The target is acylphosphatase from Planctomycetia.

Target sequence: MQRQEVFFSGRVQGVGFRYTTRSIAARYAVTGYVENLPDGRVHMIAEGEPAEVKAFVRAVADEMQPNITDMKTDARAANGEFAGFTIRT

Starting nanobody (VHH) sequence: QVQLQESGGGLVQPGGSLRLSCAASGSFDNLISVGWYRQDPGKGRELVALINYAGRTLYAGSVKGRFTISRDNAKNTVYLEMSSLKPEDTAVYYCNAVFYDVYDRDLQFWGQGTQVTVSS

Co-folded model of the target and the binder:
Amino acid sequence: MQRQEVFFSGRVQGVGFRYTTRSIAARYAVTGYVENLPDGRVHMIAEGEPAEVKAFVRAVADEMQPNITDMKTDARAANGEFAGFTIRT
Amino acid sequence: QVQLQESGGGLVQPGGSLRLSCAASGSFDNLISVGWYRQDPGKGRELVALINYAGRTLYAGSVKGRFTISRDNAKNTVYLEMSSLKPEDTAVYYCNAVFYDVYDRDLQFWGQGTQVTVSS
């Protein structure tokens, strides 16, 4: 299993980004969360099979593409700590 | 309020099989996912297997090919079929269910756990 940590920059807060991400996550076998950061970015952690996580992250980026000006990703081994895929506030 | 009740744990020999059940006392309406987690002595709790609302499944690498998760929506029950059990599978197994409510808040519920012991 892989973990991806993703930071989205742009007009990403106040536009339904987190709710859209959770809706997309239902179509993938992923766990983790999405949250707004105080600096205006959206932060996401996703864990799952490498191909599934990659497809999930791409689906989020494609759906929110008009709002995204920059996207930073870090991949590492998963530890299986998350229950479902949730929104954090 | 959803309550989760695990059953099916016990003592088995290596190579044996068990079926865990997790029965929910409430509706699976608004389900995000349901799954099984375990806690080994000296380790944190880890994902074993998960099935989401759309039926997508996720397995820990250590159990892939040996364990199968399934869900019976009519009975509000999730199962873990465990085969080719190893001493390393010894743990307390917890059922978890995650829902969203009408206010888009995520709600999590955990069972009390069931002991699985694999010993020669």

All structures and binding effects described here are computed predictions, not measurements.

## Step 1: positions 52 and 106

The binder edits are N to G at position 52 in CDR2 and D to P at position 106 in CDR3. N52 hydrogen-bonds to the backbone of target A26 and Y28. D106 forms a salt bridge with target R22, rests against R22 and T86, and hydrogen-bonds to the I87 backbone.

Against the starting design, the variant loses heavily on predicted affinity, so the start remains the parent. No reliable binding pose emerges. Neither glycine nor proline offers a polar side chain, a plausible cause, but their effects cannot be separated.

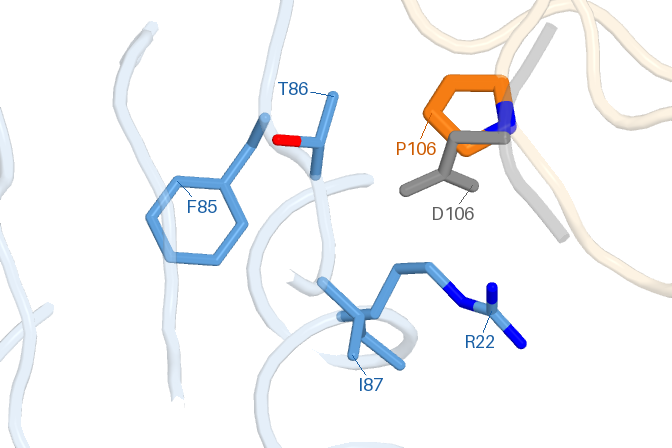
D to P at position 106, with the old side chain gray, the new one orange, and target R22, F85, T86 and I87 blue. Each close-up shows one of several predicted models, with close polar atoms joined by dashes; the text goes by what most predictions agree on, which may be fewer bonds.

## Step 2: positions 57 and 98

This step pairs T to D at position 57 in CDR2 with V to I at position 98 in CDR3. T57 grazes target A29, and V98 sits against target A83.

The variant is predicted to be far less able to bind than the parent and is dropped. It cannot be placed on the target with confidence. The added charge or crowding near target A83 could be responsible.

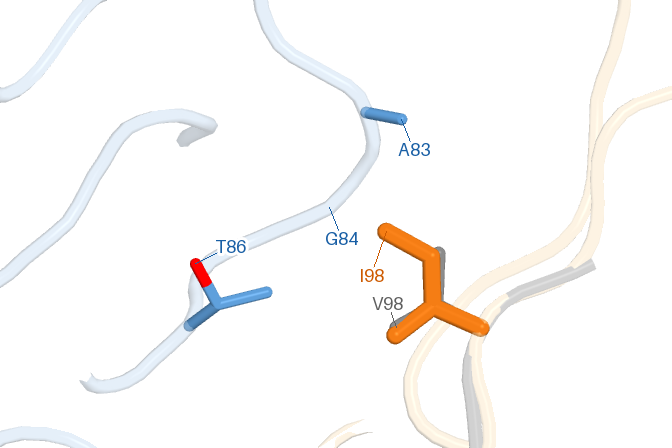
V to I at position 98, overlaid on the parent's pose near target A83, G84 and T86.

## Step 3: position 104

The edit is D to G at position 104 in CDR3, where the aspartate lies against target Y19.

What follows is a predicted enhancement of binding, and the variant becomes the parent. G104 gives up the Y19 contact and hydrogen-bonds through its backbone to R22, on a target helix. Glycine's flexibility probably lets the loop turn its backbone toward the arginine.

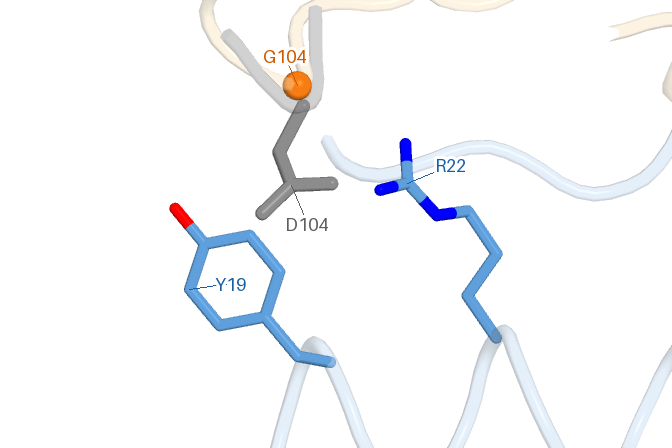
D to G at position 104, with target Y19 and R22.

## Step 4: positions 50 and 59

Both edits are in CDR2: L to W at position 50 and Y to D at position 59. L50 makes slight contact with target T31 and G84, as Y59 does with target M1 and E49.

Predicted binding is sharply down, and the parent stays. With no dependable pose, the cause is uncertain. Tryptophan may be too large for the space, and aspartate may be repelled by target E49.

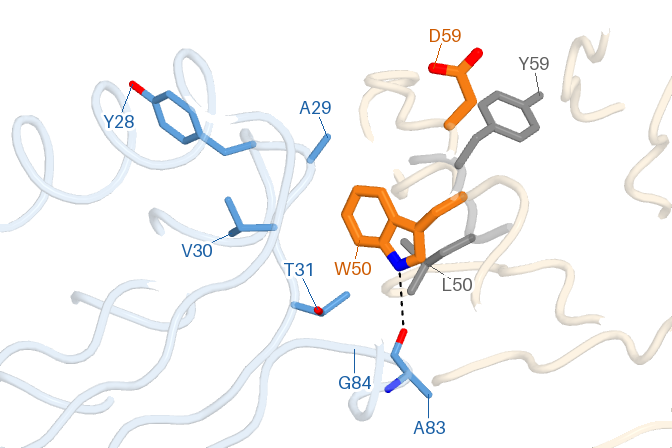
L to W at position 50 and Y to D at position 59, with target Y28 through T31, A83 and G84.

## Step 5: positions 98 and 106

CDR3 receives V to W at position 98 and D to E at position 106. V98 contacts target A83, while D106 engages target R22, T86 and the I87 backbone.

The computed verdict is a severely impaired binder, which is not kept. No convincing complex is modelled. Glutamate preserves the charge, so an acid at 106 is not enough in this pairing. Its extra length, the bulk of tryptophan, or both may spoil the fit.

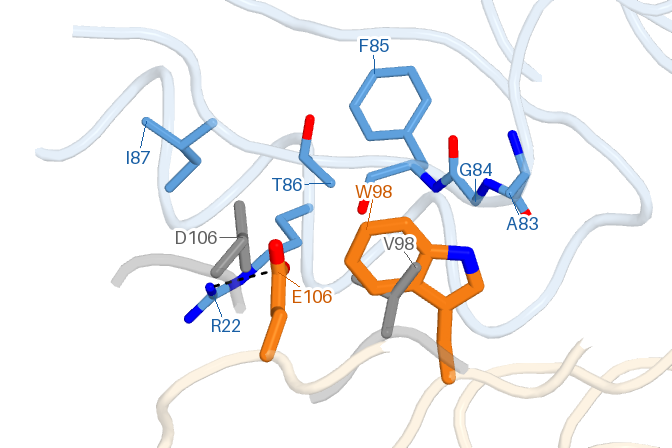
D to E at position 106 and V to W at position 98, with target R22 and A83 through I87.

## Step 6: position 58

The edit is L to V at position 58 in CDR2. The leucine nestles among target M1, A29 and G48.

The edit is expected to leave the binder holding the target much less tightly, so leucine stays. V58 keeps only the A29 contact. Binder L47 also loses its contact with target M1, and binder K64 its salt bridge with target E49. The shorter, beta-branched valine apparently cannot span this patch, and the nearby framework loosens with it.

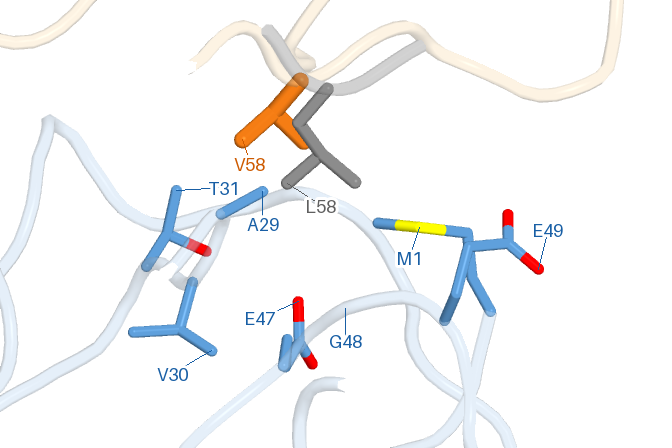
L to V at position 58, with target M1, A29 through T31 and E47 through E49.

## Step 7: positions 58 and 100

Here L to G at position 58 accompanies Y to E at position 100 in CDR3. L58 spans target M1, A29 and G48, while Y100 only brushes target R22 in this parent.

The variant loses to the parent by a wide margin on predicted affinity and is discarded. It has no trustworthy pose. Removing the leucine side chain is a likely cause given step 6, although the glutamate may contribute.

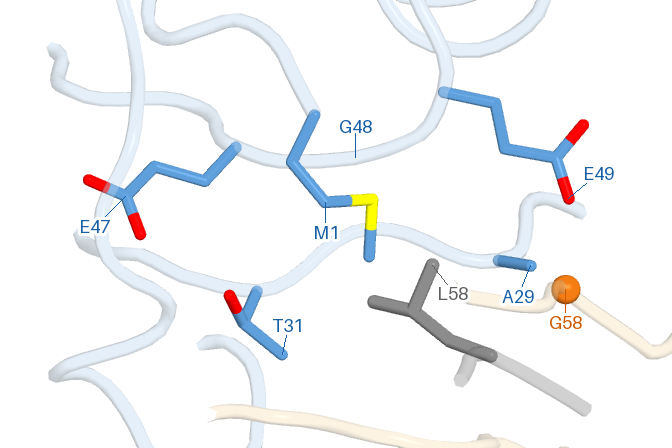
L to G at position 58, with target M1, A29, T31 and E47 through E49.

## Step 8: position 54

The edit is A to F at position 54 in CDR2, where alanine lightly touches target A26.

The variant is predicted to be about as able to bind as the parent, which is retained. F54 lies against target A26 and R27. The ring appears to have room along the helix, but the added contact brings no clear benefit.

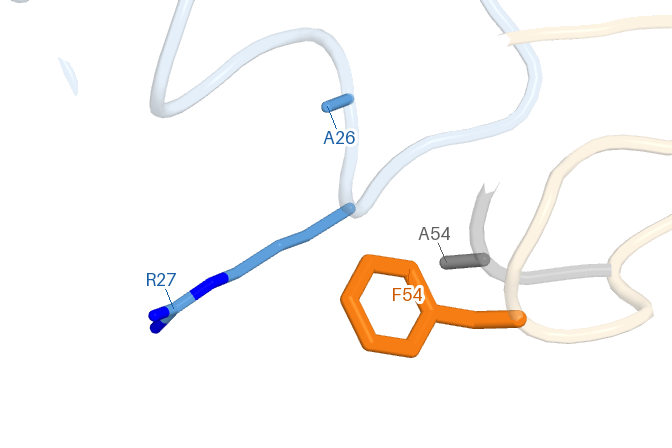
A to F at position 54, with target A26 and R27.

## Step 9: position 56

The edit is R to A at position 56 in CDR2. The arginine runs along target R27 and Y28 and forms a salt bridge with target E52.

The modelled consequence is impaired binding, so arginine stays. A56 contacts only target A29. The loss probably reflects both the missing charge pair and the smaller surface that a methyl group can cover.

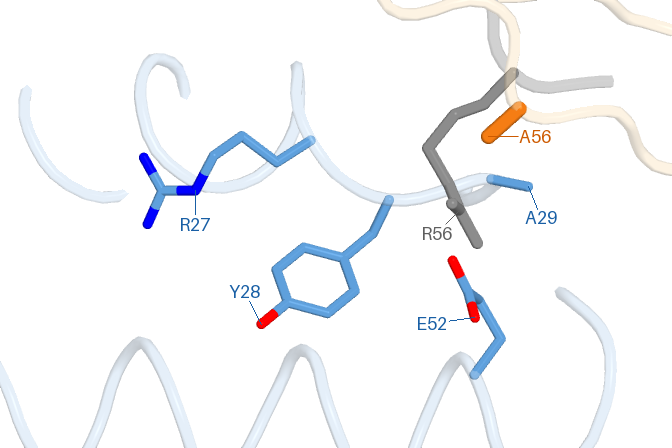
R to A at position 56, with target R27, Y28, A29 and E52.

## Step 10: positions 32 and 106

This step combines I to V at position 32 in CDR1 with D to N at position 106. I32 grazes target R22 and F85. D106 pairs with the same arginine and also contacts target T86 and I87.

Computed binding is far below the parent's, and neither edit is kept. No pose is well supported. Asparagine resembles aspartate in shape but cannot form the salt bridge, which makes the lost charge a reasonable suspect. The valine's share is unknown.

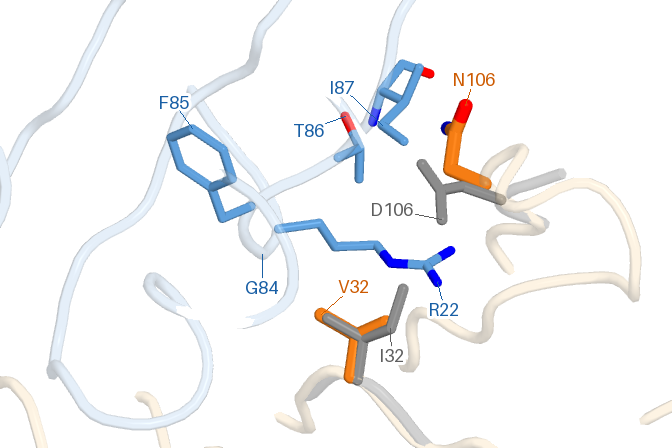
D to N at position 106 and I to V at position 32, with target R22 and G84 through I87.

## Step 11: positions 100 and 104

The CDR3 edits are Y to L at position 100 and G to K at position 104. Y100 skims target R22, to which the G104 backbone hydrogen-bonds.

The predicted verdict is a weaker binder, and the parent stands. L100 settles against target R22, while K104 contacts target Y19 and lacks the backbone bond. This resembles the earlier aspartate at 104, suggesting that glycine suits the loop better than either charged residue, though the lysine is not tested alone.

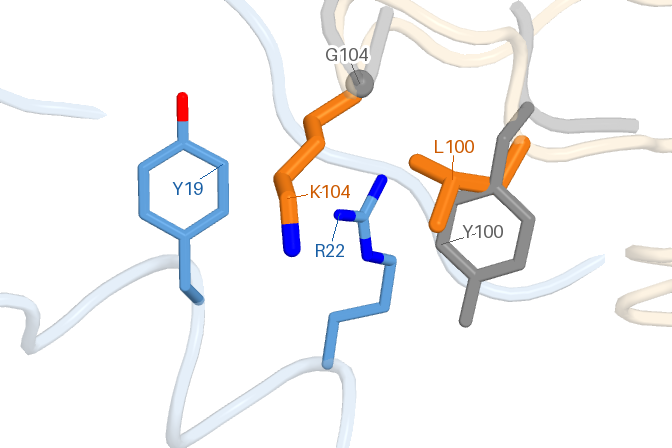
G to K at position 104 and Y to L at position 100, with target Y19 and R22.

## Step 12: positions 33 and 58

The edits are S to Y at position 33 in CDR1 and L to Y at position 58. S33 has marginal contact with target G84, and L58 occupies the patch formed by target M1, A29 and G48.

The pair is expected to make binding much weaker and is set aside. The complex cannot be modelled reliably. Either ring could crowd the interface, and a size limit at 58 is plausible but unproven.

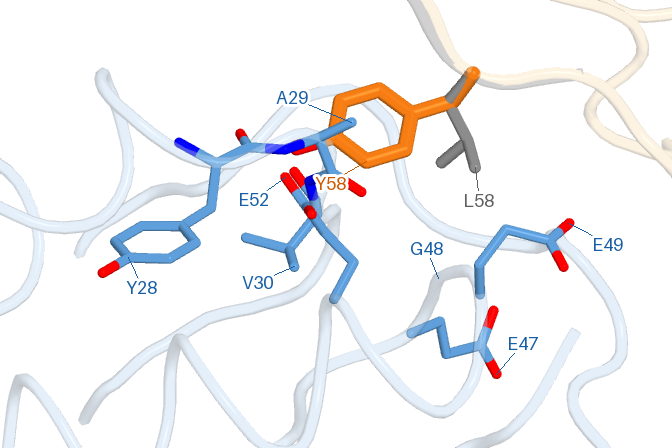
L to Y at position 58, overlaid on the parent's pose near target Y28 through V30, E47 through E49 and E52.

## Step 13: positions 32 and 99

This step makes I to L at position 32 in CDR1 and F to L at position 99 in CDR3. I32 just reaches target R22 and F85, and F99 has no persistent target contact.

Against the parent, the variant wins on predicted affinity, and both edits carry forward. L32 rests against target R22, while L99 still makes no lasting contact. Binder Y37 gains a hydrogen bond to the target G84 backbone, and binder V98 loses its packing against target A83. Leucine at 32 may fit the arginine's aliphatic stem better, or the edit at 99 may reposition CDR3.

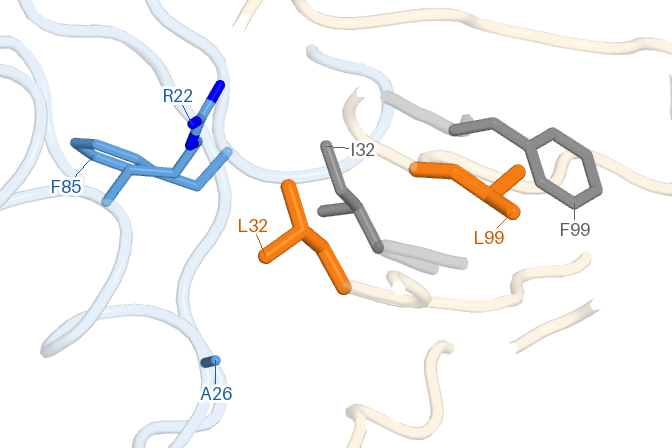
I to L at position 32 and F to L at position 99, with target R22, A26 and F85.

## Step 14: positions 57 and 108

The edits are T to I at position 57 in CDR2 and Q to S at position 108 in CDR3. T57 brushes target A29, and Q108 brushes target A83 and T86.

The variant is predicted to be better able to bind and becomes the parent. I57 and S108 only graze target A29 and A83, respectively. Elsewhere, binder Y53 and A54 gain contact with target A26, and binder R56 with target R27, while binder G104 loses its bond to target R22. The edited residues' own contacts do not explain the gain. CDR2 may be settling closer to the helix.

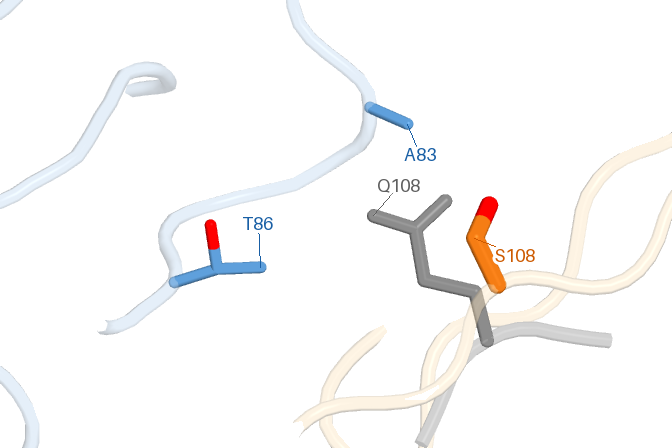
Q to S at position 108, with target A83 and T86.

## Step 15: positions 33 and 56

Here S to Q at position 33 joins R to Y at position 56. S33 lightly touches target G84. R56 lies along target R27, Y28 and A29 and hydrogen-bonds to the R27 backbone.

A large predicted impairment follows, and the parent is unchanged. No credible pose is found. Tyrosine may be unable to copy arginine's flexible reach, consistent with the loss on alanine, or glutamine may be too long at 33.

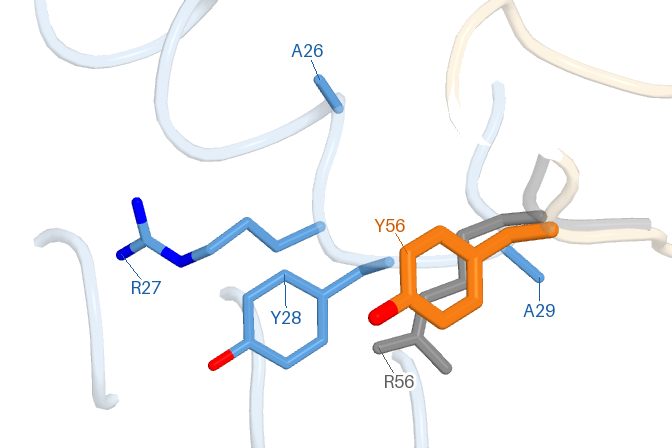
R to Y at position 56, overlaid on the parent's pose near target A26 through A29.

## Step 16: positions 98 and 106

The edits are V to F at position 98 and D to T at position 106. In this parent V98 again sits against target A83, and D106 keeps its contacts with target R22, T86 and I87.

Predicted binding falls steeply, and both edits are dropped. The binder's placement is unresolved. Threonine cannot supply the salt bridge, and phenylalanine may clash near target A83, so either could account for the result.

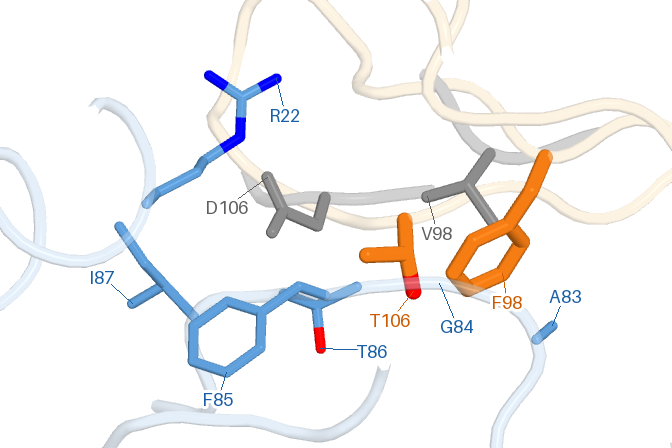
V to F at position 98 and D to T at position 106, with target R22 and A83 through I87.

## What the target wants

The best design comes from step 14 and is predicted to bind far better than the start. It carries I to L at position 32, T to I at position 57, F to L at position 99, D to G at position 104 and Q to S at position 108.

Final sequence: QVQLQESGGGLVQPGGSLRLSCAASGSFDNLLSVGWYRQDPGKGRELVALINYAGRILYAGSVKGRFTISRDNAKNTVYLEMSSLKPEDTAVYYCNAVLYDVYGRDLSFWGQGTQVTVSS

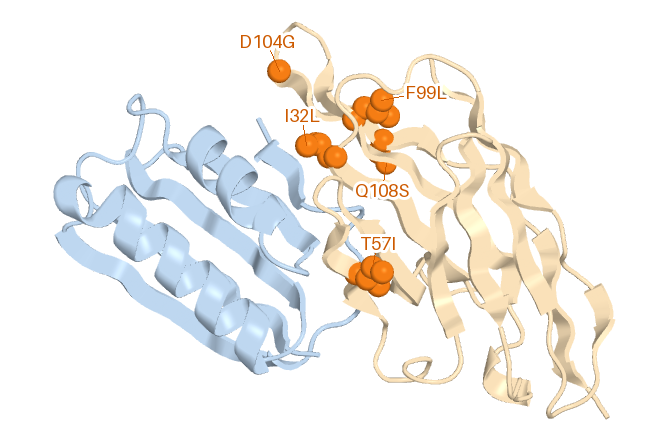
The whole final complex, with the target pale blue, the binder pale orange and side chains that differ from the start as orange spheres.

The final interface is modelled with confidence. Around target R22, the predictions favor aspartate at binder position 106, which pairs with the arginine and bonds to the target I87 backbone. Binder L32 and Y100 add packing against R22. Glycine is favored at 104, although its backbone bond does not persist.

Along target A26 through A29, the favored CDR2 has asparagine at 52 and arginine at 56 to hydrogen-bond to the backbone, with Y53 and A54 against A26. Leucine at 58 supplies the hydrophobic reach to span target M1, A29 and G48. The target loop from G80 to G84 is held by binder V98 and framework residues Y37, L47 and W110, though no edit tests those framework positions.

The predictions argue most directly against shortening binder residue 56 or 58. They also disfavor replacing D106 or enlarging 33, 50 or 98, but that evidence comes only from paired edits. Gains accompany modest changes beside the main contacts, so the predictions favor keeping those contacts and adjusting their neighbors with small or aliphatic residues.